User: The target is a minor capsid protein from Lactobacillales, perhaps one domain of it, and the binder is a 66-residue minibinder.
Target sequence: MDSLYDHIAAEMPFLKLGYLGLEESLVMYPLPGSQTIVQFQDGSSDERLLYEIAYKSKSQQKIVDTMWQLTELLSHTDSLDGQGNTFQFIRLQVTNLPFLNNLDQQGYYTYLLDFSVEATILEKENVK
Starting binder: SMIQNKIAAQLIIKVLEYLFGPSPRFREAVERLKRMGPEAQAEFYRALMESGEDIEEALEEFLRRR
Where does this binder sit?

Model: Mostly on its first helix, which lies across a largely greasy face of the target. I3, I7 and L11 sit among the target's M28, Y51, F87, F115, V117 and I121. Further along, V15, Y18 and L19 meet the target helix carrying T66, Q69, L70 and L73. Q10 and K14 are near the target's L80, while Y45, M49 and I55, from later helices, reach its M28, Y29 and L26. All of this, poses and outcomes alike, is a structure model's prediction; no assay stands behind it.

User: Round one is I7R+E50D. The binder's I7 rests on the target's Y51, F87 and V117; E50 touches nothing steadily. Would the binder bind better or worse after I7R+E50D?

Model: Much worse, by the prediction, so the template stays as it is. The model finds no reliable arrangement, so there are no new contacts to read. A likely reason is that arginine brings charge to a spot lined with greasy and aromatic side chains.

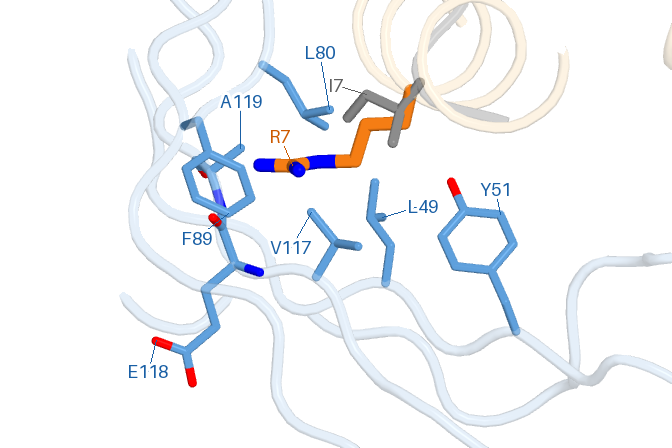
I7R laid onto the earlier design's pose, old side chain gray, new one orange and target residues blue, including L49, Y51, L80 and V117. Throughout, dashed lines are the polar contacts of just the one model drawn; only those that persist from model to model count as bonds in the text.

User: Next, Y18W+I55R. Y18 lies against the target's Q69 and L73, and I55 against its L26. Does this pair make a better binder?

Model: No, a worse one is predicted, and the template is unchanged. Again the pose can't be trusted in detail. Arginine looks like a poor neighbor for the target's L26, though the larger ring at 18 could equally be at fault.

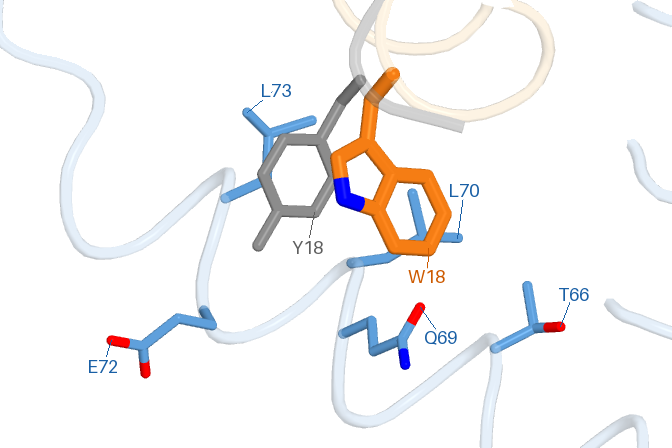
Y18W beside the target's T66, Q69, L70, E72 and L73.

User: Now Y45L+G52L. Y45 bonds through its side chain to the backbone of the target's M28 and rests on that residue; G52, in a loop, has no steady contact. Is the variant a gain or a loss for binding, in your view?

Model: Seemingly neither; the model expects a wash, and the template is kept. L45 has no steady contact, while L52 lies on the target's K16. The pose also shifts, bringing I3 to the target's E125 and giving Q4 a hydrogen bond to its S34. Perhaps these gains offset what Y45 gave up.

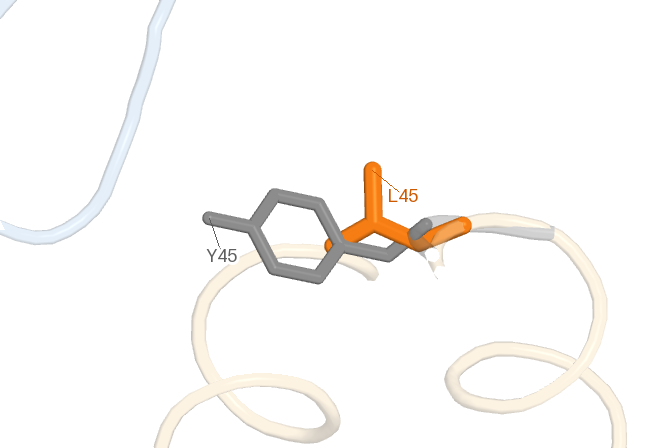
Y45L, with the old binder laid onto the new pose and no target residue close enough to be drawn.

User: Y45 again, this time as Y45Q+E53P. E53 is a loop residue without steady contact. Would the binder bind better or worse?

Model: Worse, apparently, though not drastically; the template stands. The model gives no dependable pose. Glutamine is polar but lacks tyrosine's ring, and proline stiffens the loop. Since losing the tyrosine in Y45L+G52L cost nothing overall, Y45Q can't simply be blamed here.

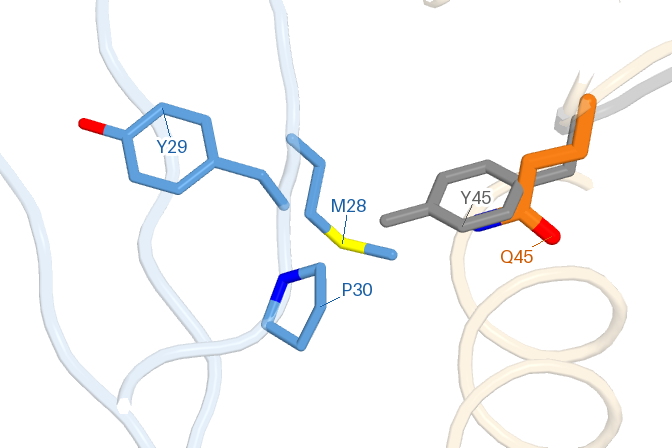
Y45Q laid onto the earlier design's pose, near the target's M28, Y29 and P30.

User: Then A8P+G52I. A8 is in helix 1, only lightly in contact with the target's M28 and Y51, and G52 is still free. Does that make this binder a better one?

Model: No, a far worse one is predicted, and neither change is kept. No contacts can be read with confidence. Proline disrupts the middle of a helix, and helix 1 carries most of this interface, so A8P is the likelier culprit, though G52I isn't tested alone.

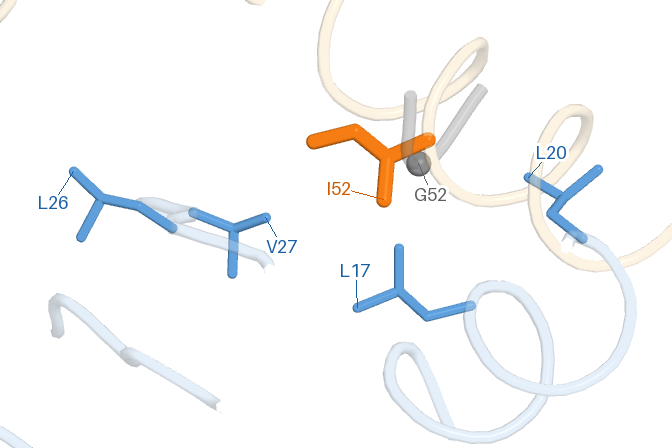
G52I laid onto the earlier design's pose, near the target's L17, L20, L26 and V27.

User: What about I7N+L19E? I7 sits on the target's Y51, F87 and V117, and L19 on its T66 and L70. Gain or loss?

Model: Seemingly a large loss, so both residues stay. The pose is unreliable once more. Both changes put polar or charged groups where greasy ones had been, which probably suits this face badly; the round can't say which hurts more.

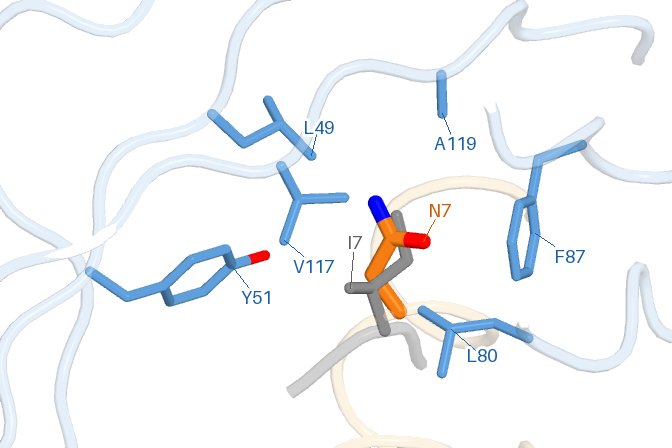
I7N laid onto the earlier design's pose, with the target's L49, Y51, L80, F87, V117 and A119.

User: Round seven is K6Y+Q10L. K6 has only light contact with the target's Q83 and T86. Q10 lies on L80 and D81 and bonds through its side chain to the backbone of D81. Better or worse?

Model: Better, the model predicts, and both changes join the template. Y6 now covers the target's G82, T86 and F87 and bonds to the backbone of Q83, while L10 rests on L80 and F87. The pose shifts: I7 trades Y51 and V117 for L49, and Q4 loses its backbone bond to Y51. The likely benefit is more greasy and aromatic surface against F87, but the two changes share the credit.

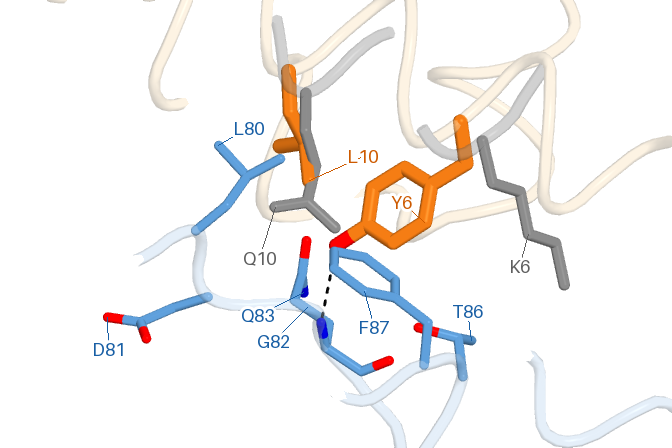
K6Y and Q10L, with the old binder laid onto the new pose, beside the target's L80, D81, G82, Q83, T86 and F87.

User: On that template, take L11E+F20E. L11 is surrounded by the target's M28, Y51, L80, F115 and V117, and F20 lies on its F14. Is this a better binder?

Model: No, a much worse one is expected, and the template keeps L11 and F20. The modelled pose falls apart. Glutamate's negative charge probably can't replace leucine in so greasy a pocket, though F20E may add to the damage.

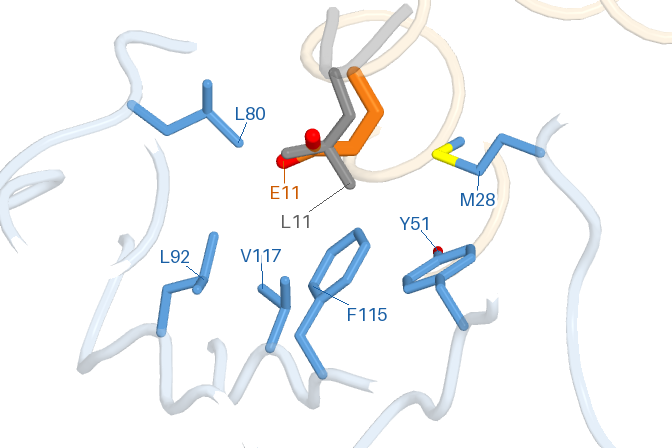
L11E laid onto the earlier design's pose, among the target's M28, Y51, L80, L92, F115 and V117.

User: Now Y18E+F20G, with Y18 on the target's Q69 and L73 and F20 on its F14. Would you call it a gain or a loss?

Model: Seemingly a gain, so the template takes both. E18 still covers Q69 and L73 and adds hydrogen bonds to Q69 from both its side chain and its backbone. G20 touches nothing steadily. The pose moves, and I7 and Q4 regain Y51. A polar partner for the target's polar Q69 may explain the improvement, but F20G can't be separated from it.

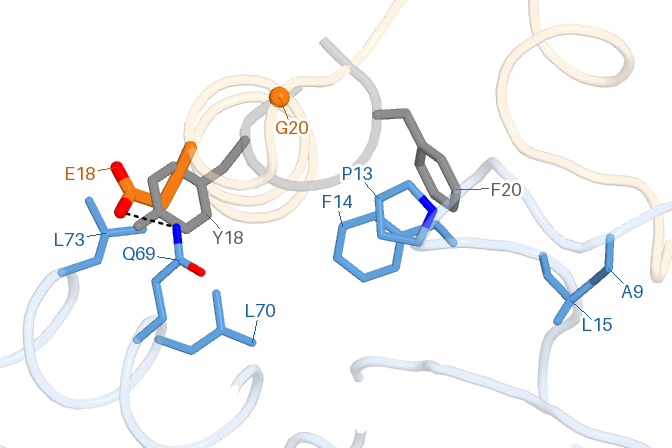
Y18E and F20G, with the target's F14, L15, Q69, L70 and L73 among the residues drawn.

User: K34R+G52L next. K34 makes a backbone hydrogen bond to the target's Q83, and G52 now grazes its K16. Better or worse?

Model: Much worse, apparently, and the template is unchanged. Yet R34 keeps the same backbone bond, and L52 merely has no steady contact. The contacts don't account for so large a predicted drop.

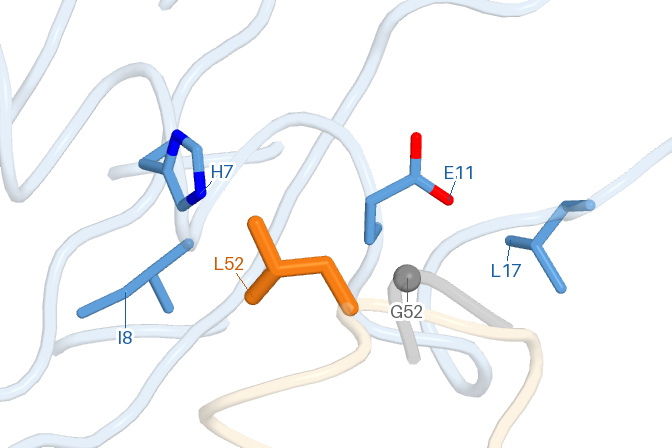
G52L, with the target's H7, I8, E11 and L17.

User: Next is Q4V+L16Y. Q4 touches the target's P30, L49 and Y51, with a backbone bond to Y51; L16 rests on its M12. Does the pair improve the binder?

Model: Yes, it's predicted to, and both changes are carried forward. V4 keeps every contact Q4 had, including the backbone bond, which doesn't depend on the side chain. Y16 moves to the target's L17. Elsewhere, Y6 gains a bond to the backbone of D81, and M49 meets P13. Valine's greasy side chain probably suits P30 and L49 better than glutamine's polar one, but L16Y may matter as much.

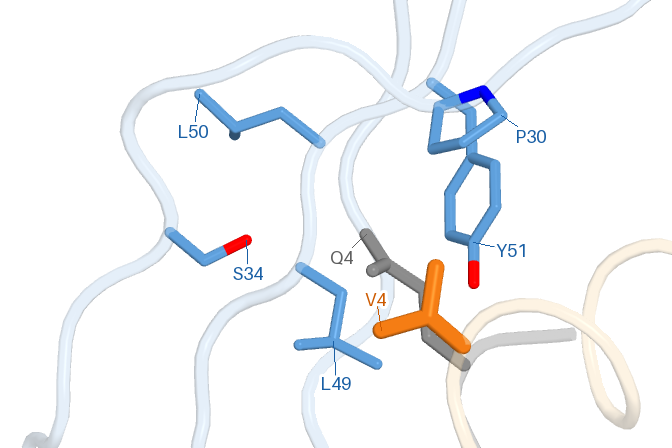
Q4V beside the target's P30, S34, L49, L50 and Y51.

User: Then K34F+D54Y. K34 has its backbone bond to the target's Q83, and D54 only brushes K16 and L17. Gain or loss?

Model: Seemingly a heavy loss; the template stays put. With no trustworthy pose, the cause is hard to pin down. Two charged residues become bulky aromatics, and one or both may simply not fit.

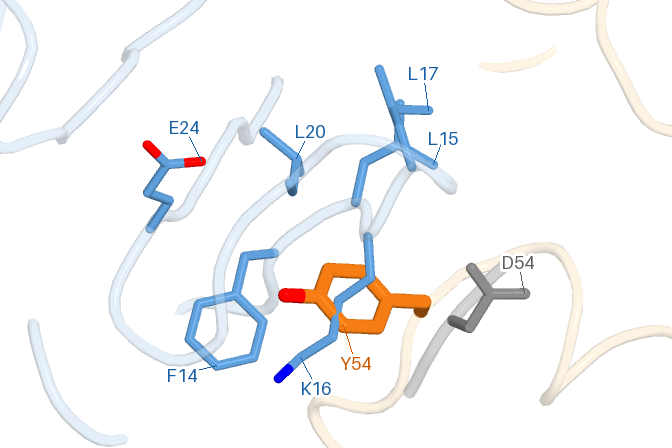
D54Y laid onto the earlier design's pose, near the target's F14, L15, K16, L17, L20 and E24.

User: Try Y16L+L19R. Y16 lies on the target's L17, while L19 touches L17, Y19, T66, Q69 and L70. Would binding be better or worse?

Model: Far worse, the model says, so Y16 and L19 remain. L16 finds no steady contact, and R19 swings to the target's L26. I12 also loses L15, and M49 loses P13. A charged arginine is probably a poor substitute in L19's largely greasy surroundings, though the loss of Y16 may contribute.

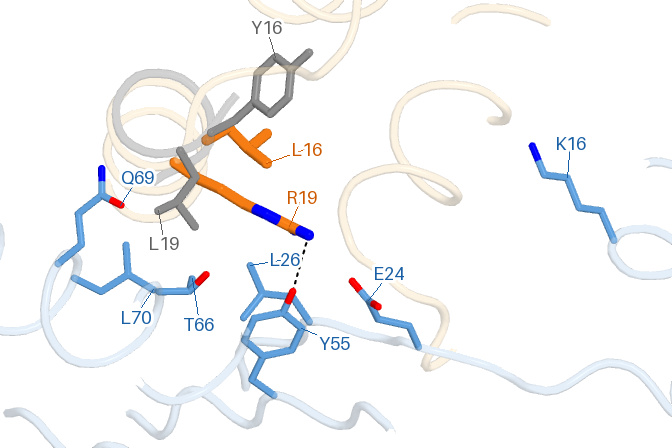
Y16L and L19R, with the target's K16, E24, L26, Y55, T66, Q69 and L70.

User: Y16I+I55E, then. Y16 is on the target's L17, and I55 now sits on its L15. Is it a better binder?

Model: No, a far worse one by prediction, and the template holds. E55 actually keeps L15 and gains a bond to the backbone of K16, but I16 has no steady contact. Y6 loses its bond to D81, and E18 its side-chain bond to Q69. Those losses may outweigh the new bond.

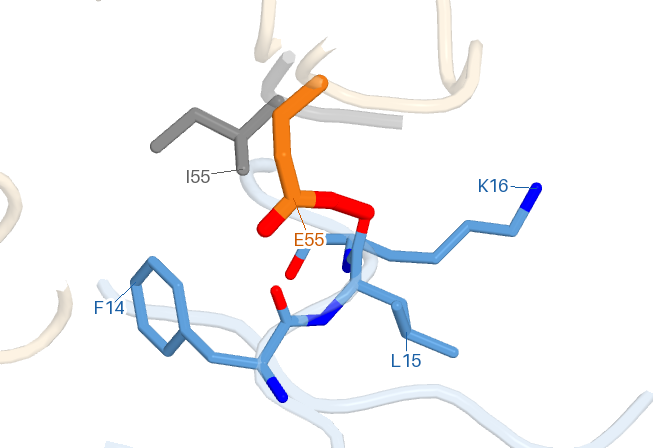
I55E beside the target's F14, L15 and K16.

User: And Y16N+L48I? Y16 still rests on the target's L17, and L48 just grazes P13. A gain or a loss?

Model: Seemingly a large loss, so neither change is kept. N16 touches F14 and L15 and bonds to the backbone of L15, while I48 only skims L17. The bonds from Y6 to D81 and from the E18 side chain to Q69 go missing again. Leucine, isoleucine and asparagine all lack tyrosine's ring, which may be what position 16 needs, though each came with a partner.

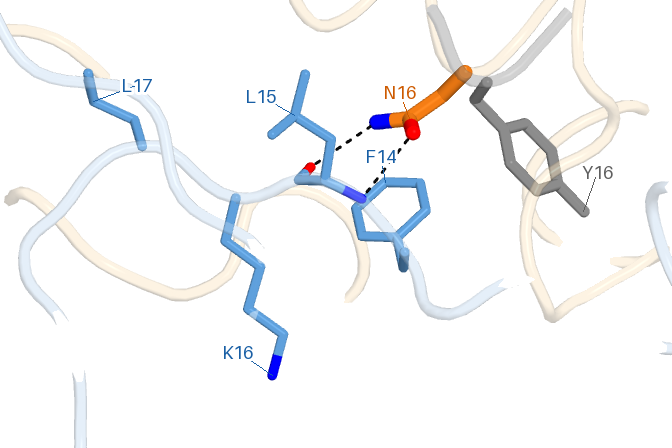
Y16N beside the target's F14, L15, K16 and L17.

User: Y6H+D54L. Y6 lies on the target's F87 and bonds to the backbones of D81 and Q83; D54 grazes K16 and L17. Better or worse?

Model: Neither; it should be similar, so the template is retained. H6 keeps F87 and adds G82 but loses both bonds, while L54 settles on L15 and K16. The new greasy contact may compensate. Y16 also drops L17 here without an overall penalty, so that contact alone can't explain the earlier losses at 16.

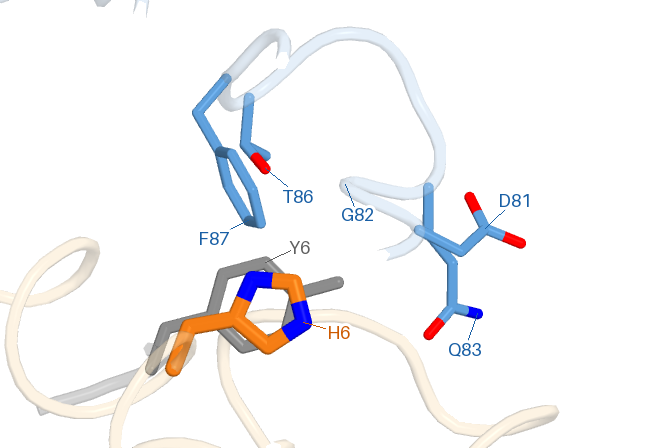
Y6H with the target's D81, G82, Q83, T86 and F87.

User: Which design comes out best overall?

Model: The template with K6Y+Q10L+Y18E+F20G+Q4V+L16Y, which is predicted to bind far better than the start.
Final binder: SMIVNYIAALLIIKVYEELGGPSPRFREAVERLKRMGPEAQAEFYRALMESGEDIEEALEEFLRRR

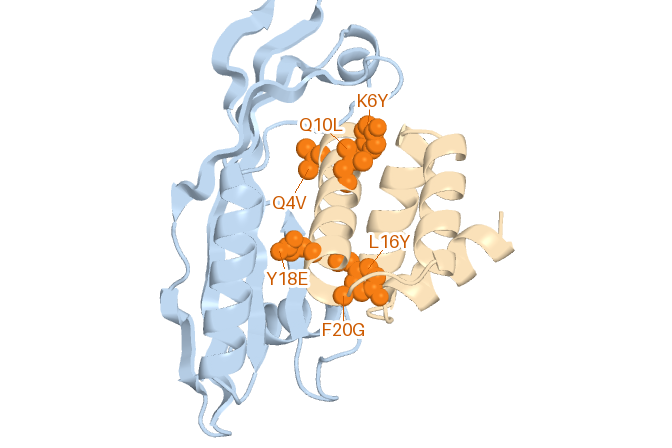
The whole final complex, target pale blue and binder pale orange, with side chains that differ from the start as orange spheres.

User: So what does this target want from a binder?

Model: The predictions favor an unbroken first helix with a greasy face. Positions 7, 11 and 19 carry its core, against the target's M28, Y51, F87, F115, V117 and L70. Every polar or charged replacement tried there fared far worse, always alongside another change. Valine at 4 and leucine at 10 extend that face toward P30, L49 and F87.

Around the edges, polarity can help. Glutamate at 18 suits Q69, and a ring at 6 suits F87, with tyrosine and histidine looking about equal in the pairs tried. Tyrosine at 16 seems worth keeping, though its contact with L17 isn't the whole story.

What to avoid is charge in the greasy core and, probably, proline within helix 1. Charge at 55 also did poorly, even when glutamate gained a bond. Position 34 calls for caution, since both pairs that changed it fell sharply, one without a visible cause. Position 45 looks more forgiving: leucine there, paired with G52L, made no overall difference.